A minibinder against cyanobacterial Dps

The starting design is a 63-residue, four-helix minibinder that sits against a helical face of Dps, the DNA starvation/stationary phase protection protein from Cyanobacteriota.

Target sequence: MSRDSQYFYSTRIDIPEMLRTQLIELLNQTLASTLDLKTQVKQAHWNVKGKDFYQLHELFDEIAAEVEEFIDLVAERITALGGYALGTARIAAQQSELPEYPFDLVEGMDHVTALADRFAIYAKSLRDGIQKTNELNEMNTNDLYIEISRTIDKRLWFLEAHLQTATNTSGAATANTQSHAVKAGAKEAKALR

Starting design: MSFESWEEFDEEYDKFTEDFAEKQRNDKEFGLKIMKASFDEFEEIMEDFMEENGYGKLARWFR

A model of the two together, with the target as the first chain:
């Protein structure tokens, strides 16, 4: 399916068709990345080993459940706008903005690092969605992006806090990297006031 | 009370992340508390830290 797809259901929503087309395209891009993110969190959940296994196994499963809820929120906004939600695995694989998950990770903190990197990319895409929907002056979709963005930022903090605690026993400088990634995402989400 | 600008937000956010990281580096009991926390517990830890260390605007933004 093309990213500029014209799939529409009849709807009584009072948003013009050209605006709905742009919103649906944006939301379907987000949906693809959200689906991919969920699968990569489950990949980490299934494959984590080592010292912190129980905490990380549970953490990743809880994150996956939250991302699953975001899949539904995004898909349902698409259909509320009269669009088709494009949420098959093949579409997600083609359209996701996330890099492929590394397949040789065993250490729990390597999984946390890989997920933090992906959450940073996803958080940035949500900031771009906030900016785009603000420019389009469509504030219901804008509010959806903000809601997801705030939760994703908190989960990125939790992932990065685990990395910071682990490095206290080894003295690594991981904290600077964490701070930079989150800060970059926050700055790119600037909106008109 | 909200932020007057994105510059104000960025400055407060930078200070918060530095203070939080410093506490993690210097307080092993705090680090263990984080490693054992559920999502709800971690959100409470972060909110409490923000409120106790002068980051009330950030706490409200993320609430």
């Amino acid at each position: 399916m093309s990213r500029d797809s014209q799939y529409f259901y009849s709807t009584r929503i009072d948003i013009p068709e050209m605006l709905r087309t742009q919103l649906i395209e944006l939301l379907n891009q987000t949906l693809a990345s959200t689906l991919d993110l969920k699968t990569q969190v489950k990949q980490a959940h299934w494959n984590v080993k080592g010292k912190d296994f129980y905490q990380l196994h549970e953490l990743f499963d809880e994150i996956a459940a939250e991302v699953e809820e975001f899949i539904d929120l995004v898909a349902e906004r698409i259909t509320a706008l009269g669009g088709y939600a494009l949420g098959t695995a093949r579409i997600a694989a083609q359209q996701s903005e996330l890099p492929e998950y590394p397949f040789d990770l065993v250490e729990g903190m390597d999984h946390v690092t890989a997920l933090a990197d992906r959450f940073a990319i996803y958080a940035k895409s949500l900031r771009d969605g906030i900016q785009k929907t603000n420019e389009l002056n469509e504030m219901n979709t804008n509010d959806l992006y903000i809601e997801i963005s705030r939760t994703i930022d908190k989960r990125l903090w939790f992932l990065e806090a685990h990395l910071q605690t682990a490095t206290n026993t080894s003295g690594a400088a991981t904290a600077n990297t964490q701070s930079h990634a989150v800060k970059a995402g926050a700055k790119e989400a600037k909106a008109l006031r | 009370m909200s932020f007057e600008s994105w510059e104000e937000f960025d400055e407060e956010y930078d200070k918060f992340t530095e203070d939080f990281a410093e506490k993690q580096r210097n307080d092993k009991e705090f680090g263990l508390k984080i490693m054992k926390a559920s999502f709800d517990e971690f959100e409470e830890i972060m909110e409490d830290f923000m409120e106790e260390n002068g980051y009330g605007k950030l706490a409200r933004w993320f609430r």

The binder's Tyr13, Phe42, Met46, Met50 and Phe62 gather around target Trp157, while Phe39 and Phe42 meet target Phe158. Binder Glu43 and Asp14 form salt bridges with target Lys154 and Lys183, respectively. All structures and effects on binding here are computed estimates, and none has been measured.

Trial 1 applies F9N/E43N to the starting design, the first incumbent. Binder Phe9 has no lasting target contact, while Glu43 pairs with target Lys154. Judged against the incumbent, the variant's predicted hold is looser. No reliable pose emerges, and either the lost charge pair or a disturbed binder fold could be responsible.

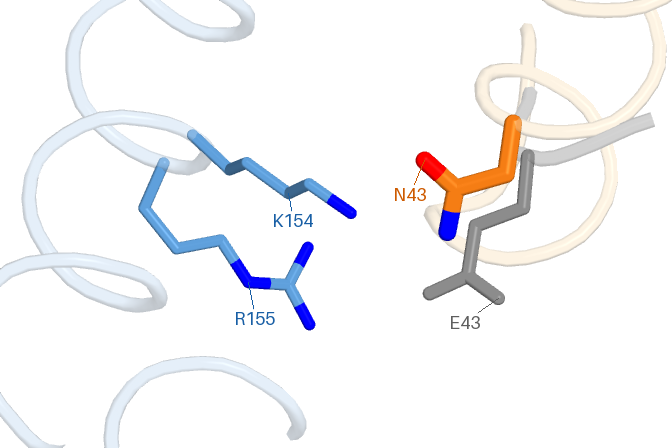
E43N beside target Lys154 and Arg155, with the old side chain gray, the new one orange and target residues blue. In every panel, a dashed line is a polar contact in that particular model; the description keeps to bonds found in a majority of the models.

Trial 2, F39D, replaces a ring resting on target Arg155 and Phe158. Per the model, it probably lowers affinity. The variant cannot be placed with confidence, but a small charged group is presumably a poor substitute for broad nonpolar packing.

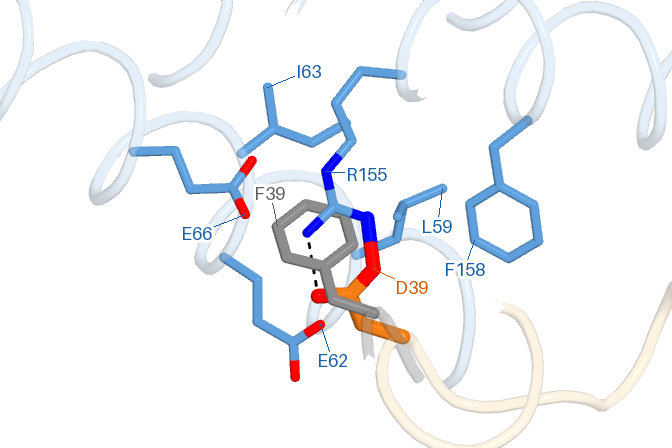
F39D with target Glu62, Arg155 and Phe158.

Trial 3, D14N/F42Y, alters the partner of target Lys183 and the ring against target Trp157 and Phe158. According to the prediction, the binder becomes worse at holding the target. Its pose is uncertain, and the cost of losing a charge cannot be separated from that of adding a hydroxyl.

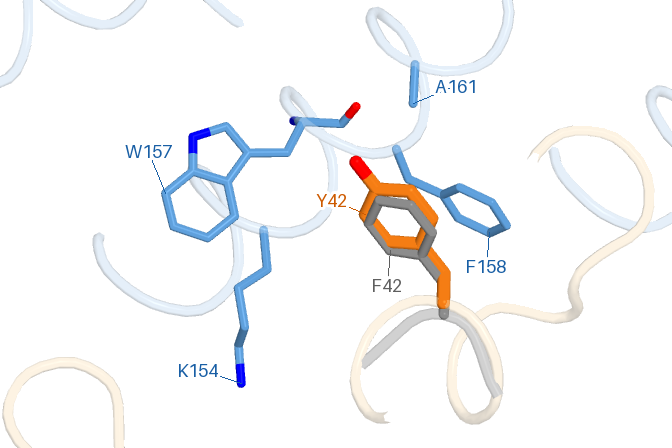
F42Y, laid onto the earlier design's pose, with target Trp157 and Phe158.

Trial 4, F42K, changes only that ring against target Trp157 and Phe158. The takeaway is that predicted binding deteriorates. There is no dependable pose to inspect, though burying a charge in this aromatic patch is probably costly.

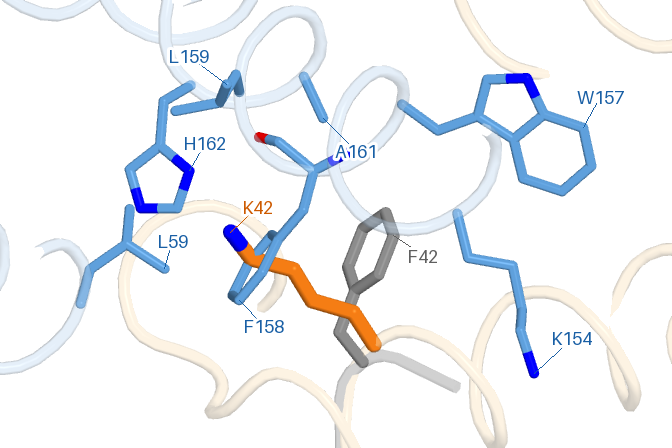
F42K, laid onto the earlier design's pose, with target Trp157, Phe158 and Ala161.

Trial 5, M35L, replaces a residue that lies against target His162 and Thr165 and hydrogen-bonds through its backbone to target Gln55. The modelled hold is far firmer, and this variant becomes the incumbent. Leu35 keeps the Gln55 and Thr165 contacts, and binder Trp61 gains packing against target Ile146. The less flexible leucine may seat the helix better, though the contacts hardly explain so large a gain.

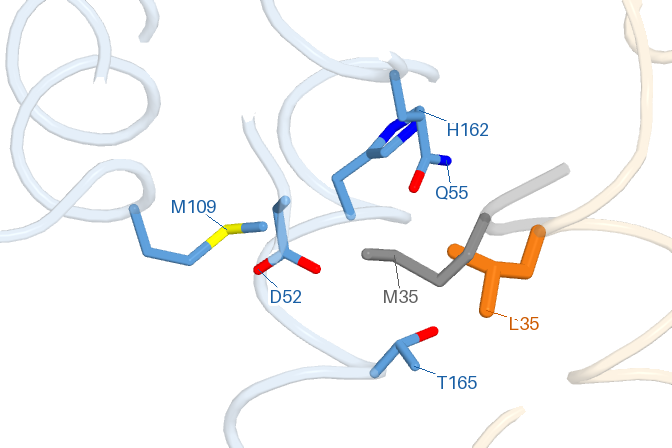
M35L with target Gln55, His162 and Thr165.

Trial 6 is D10M/Q24T. Binder Asp10 touches target Ala186, while Gln24 contacts target Ala161 and Gln164 and hydrogen-bonds to Thr165 and the Ala161 backbone. Per the model, the pair probably boosts affinity, and both replacements are carried forward. Met10 still meets Ala186, and Thr24 rests on Gln164 and Thr165 with a backbone hydrogen bond to target Asn168. Binder Trp6 now reaches target Arg127, and binder Ile34 reaches target Phe158 and Ala161. Broader packing may explain the gain, which this trial cannot assign to either replacement.

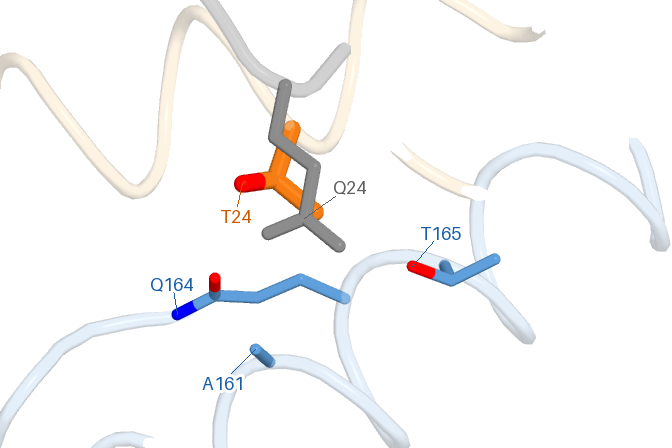
Q24T with target Ala161, Gln164 and Thr165.

Trial 7, E43W, replaces a glutamate now salt-bridged to target Lys154 and Arg155. The prediction makes the binder far worse at holding the target. Trp43 lies against target Lys154 and Trp157, but the salt bridges disappear, as does binder Tyr13's hydrogen bond to Trp157. Aromatic bulk apparently cannot replace an acid beside these basic residues.

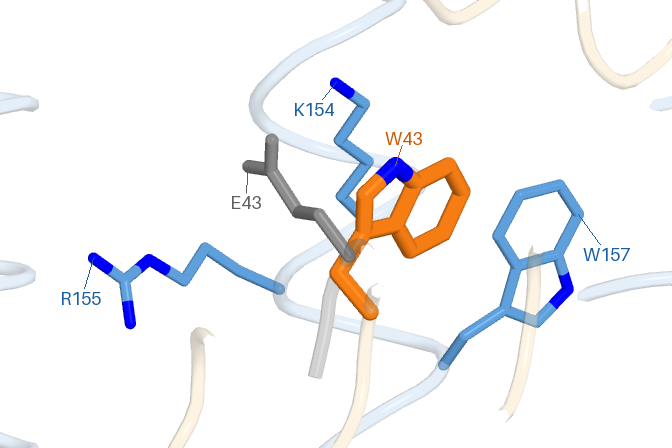
E43W with target Lys154, Arg155 and Trp157.

Trial 8, M10D, returns the methionine touching target Ala186 to aspartate. Predicted binding deteriorates sharply, leaving no trustworthy pose. Met10 therefore matters when binder Thr24 is present, perhaps by supplying nonpolar surface. Earlier designs dock with Asp10 alongside Gln24, so the need seems to depend on context.

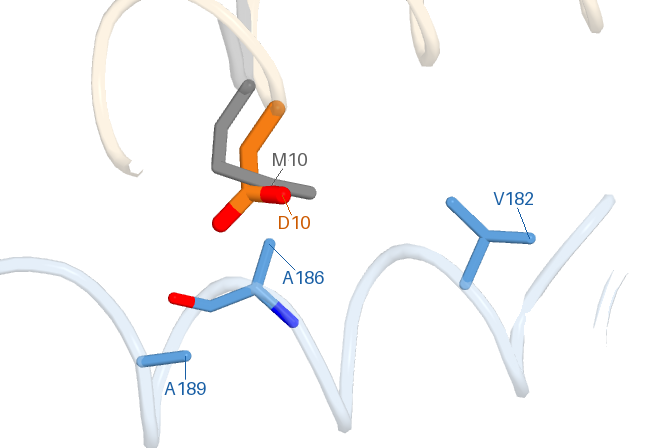
M10D, laid onto the earlier design's pose, with target Val182, Ala186 and Ala189.

Trial 9, F42S, replaces the ring now contacting target Trp157, Phe158 and Ala161. Against the incumbent, the computed hold is far looser. Ser42 retains only Phe158, the binder shifts, and its Tyr13 loses hydrogen bonds to target Asp153 and Trp157. Serine probably leaves a gap that new contacts, such as binder Phe20 on Trp157, cannot offset.

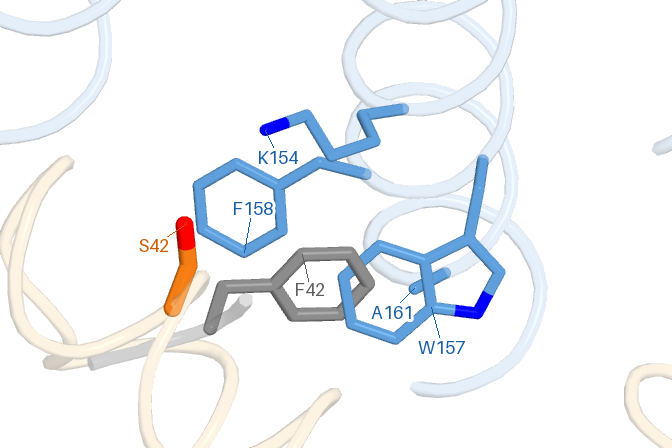
F42S with target Trp157, Phe158 and Ala161.

Trial 10 is I34A/W61Y. Binder Ile34 rests on target Phe158 and Ala161, and binder Trp61 on target Ile146 and Arg150. Per the model, affinity probably falls steeply. Ala34 only grazes the target, while Tyr61 loses Ile146 but keeps Arg150 and makes a backbone hydrogen bond to it. Both replacements shrink nonpolar surface, so either could account for the loss.

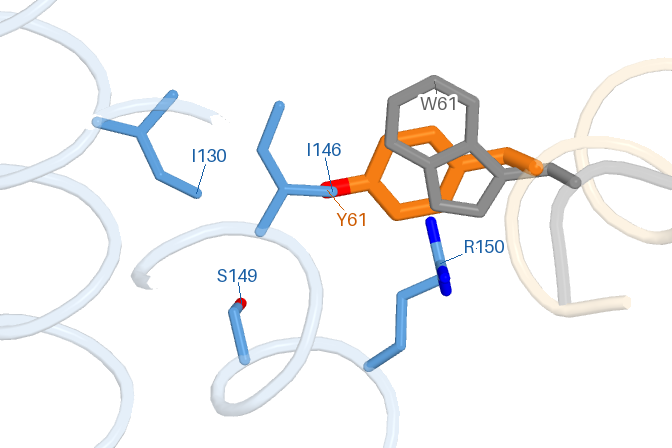
W61Y with target Ile146 and Arg150.

Trial 11, F39N, replaces a ring now nestled among target Leu59, Glu62, Ile63, Arg155 and Phe158. The binder is predicted to be worse at holding the target. Asn39 hydrogen-bonds to Glu62 but loses Leu59 and Ile63, and binder Glu43 comes close to the like charge of target Glu66. As with aspartate, a small polar group seems unable to stand in for the ring.

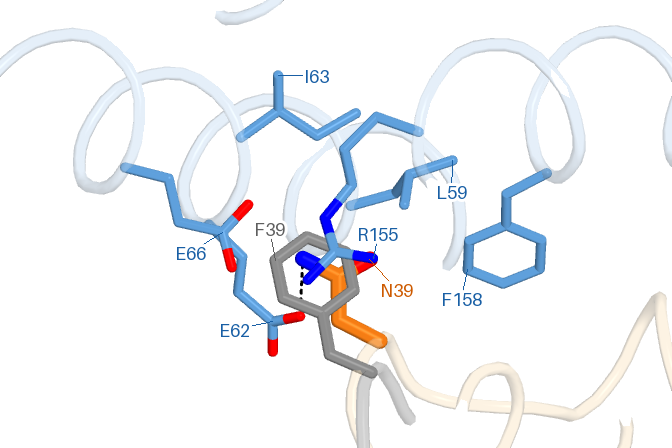
F39N with target Leu59, Glu62, Ile63 and Phe158.

Trial 12, W61E, changes only the tryptophan on target Ile146 and Arg150. Modelled binding deteriorates. Glu61 forms a salt bridge and a backbone hydrogen bond with Arg150 but leaves Ile146, suggesting that packing is worth more here than a charge pair.

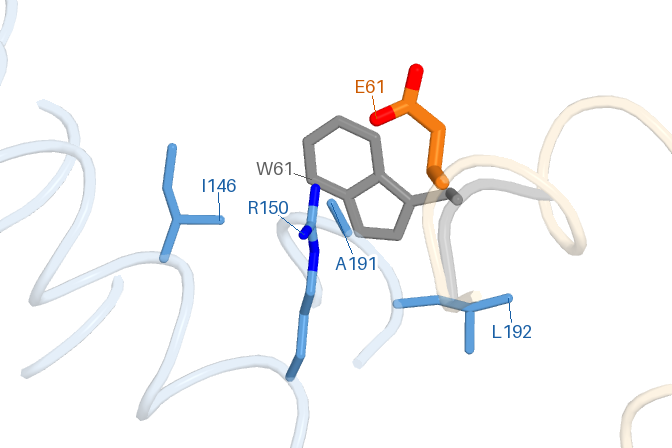
W61E with target Ile146 and Arg150.

Trial 13, M1Y, changes the binder's first residue, which has no persistent target contact. The predicted hold is neither firmer nor looser, and the incumbent stays. Tyr1 finds no steady partner either, which likely explains the result.

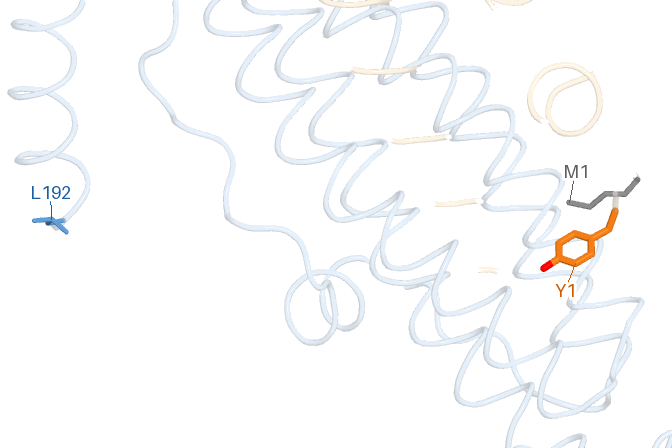
M1Y with target Leu192.

Trial 14, F62Y, replaces a ring lying against target Arg150, Asp153, Lys154 and Trp157. Per the model, it probably boosts affinity greatly, and the variant becomes the incumbent. Tyr62 keeps that packing and the backbone hydrogen bond to Lys154, and adds a hydrogen bond to Asp153. Gaining a polar partner without giving up the ring is the likely benefit, even though binder Tyr13 loses its hydrogen bonds to Asp153 and Trp157.

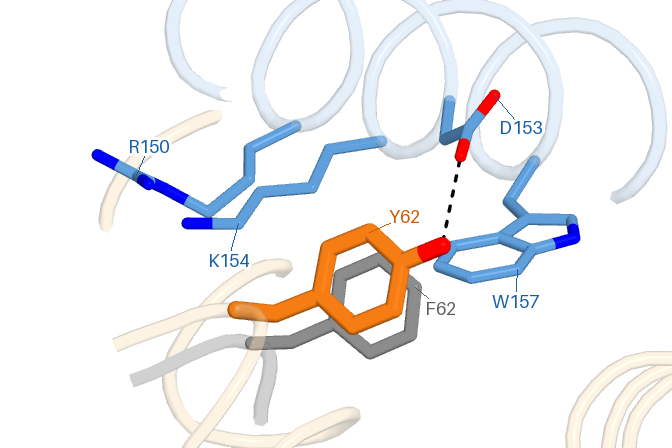
F62Y with target Arg150, Asp153, Lys154 and Trp157.

Trial 15, E11L, changes a first-helix glutamate with no stable target contact. According to the prediction, the binder is no better or worse at holding the target, so the incumbent stays. The pose shifts and binder Arg25 leaves target Thr174, but Leu11 makes no lasting contact, probably explaining the indifference.

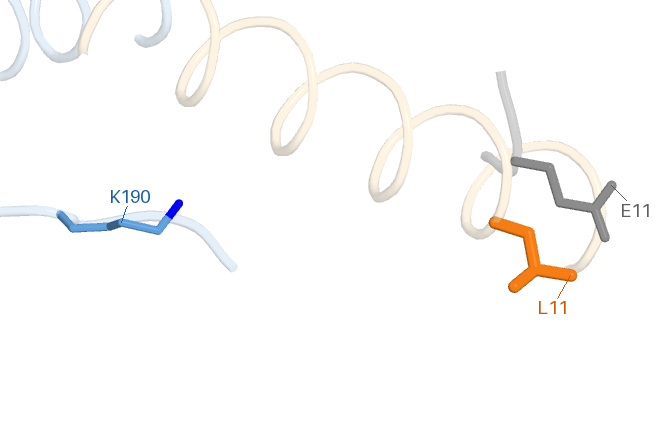
E11L with target Lys190.

The best design is that of trial 14, carrying D10M/Q24T/M35L/F62Y, and it is predicted to bind far better than the start.

Final design: MSFESWEEFMEEYDKFTEDFAEKTRNDKEFGLKILKASFDEFEEIMEDFMEENGYGKLARWYR

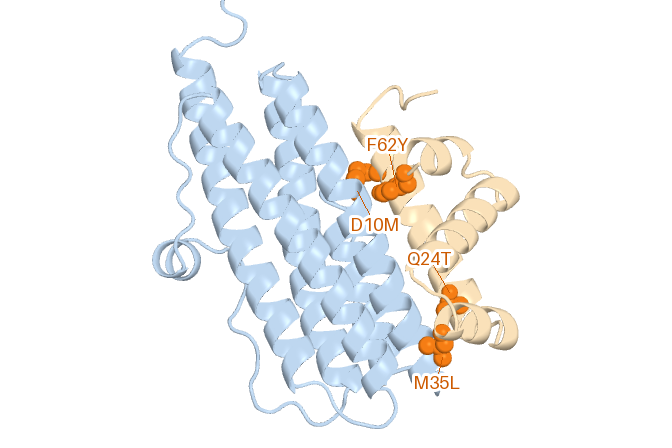
The final complex, with the target pale blue, the binder pale orange and side chains that differ from the start as orange spheres.

The predictions favor a binder that covers target Trp157 and Phe158 with aromatic and nonpolar side chains: Phe39 and Phe42, supported by Tyr13, Ile34, Met46 and Met50. Around that center, they favor an acid at binder position 43 facing target Lys154, tyrosine at 62 bonding to target Asp153, and tryptophan at 61 spanning target Ile146 and Arg150. Leucine is preferred at binder position 35, as is Met10 when paired with Thr24, while positions 1 and 11 appear tolerant. The replacements to avoid are small polar or charged residues at 39 and 42, aromatic bulk in place of the acid at 43, and trading the packing at 61 for a salt bridge.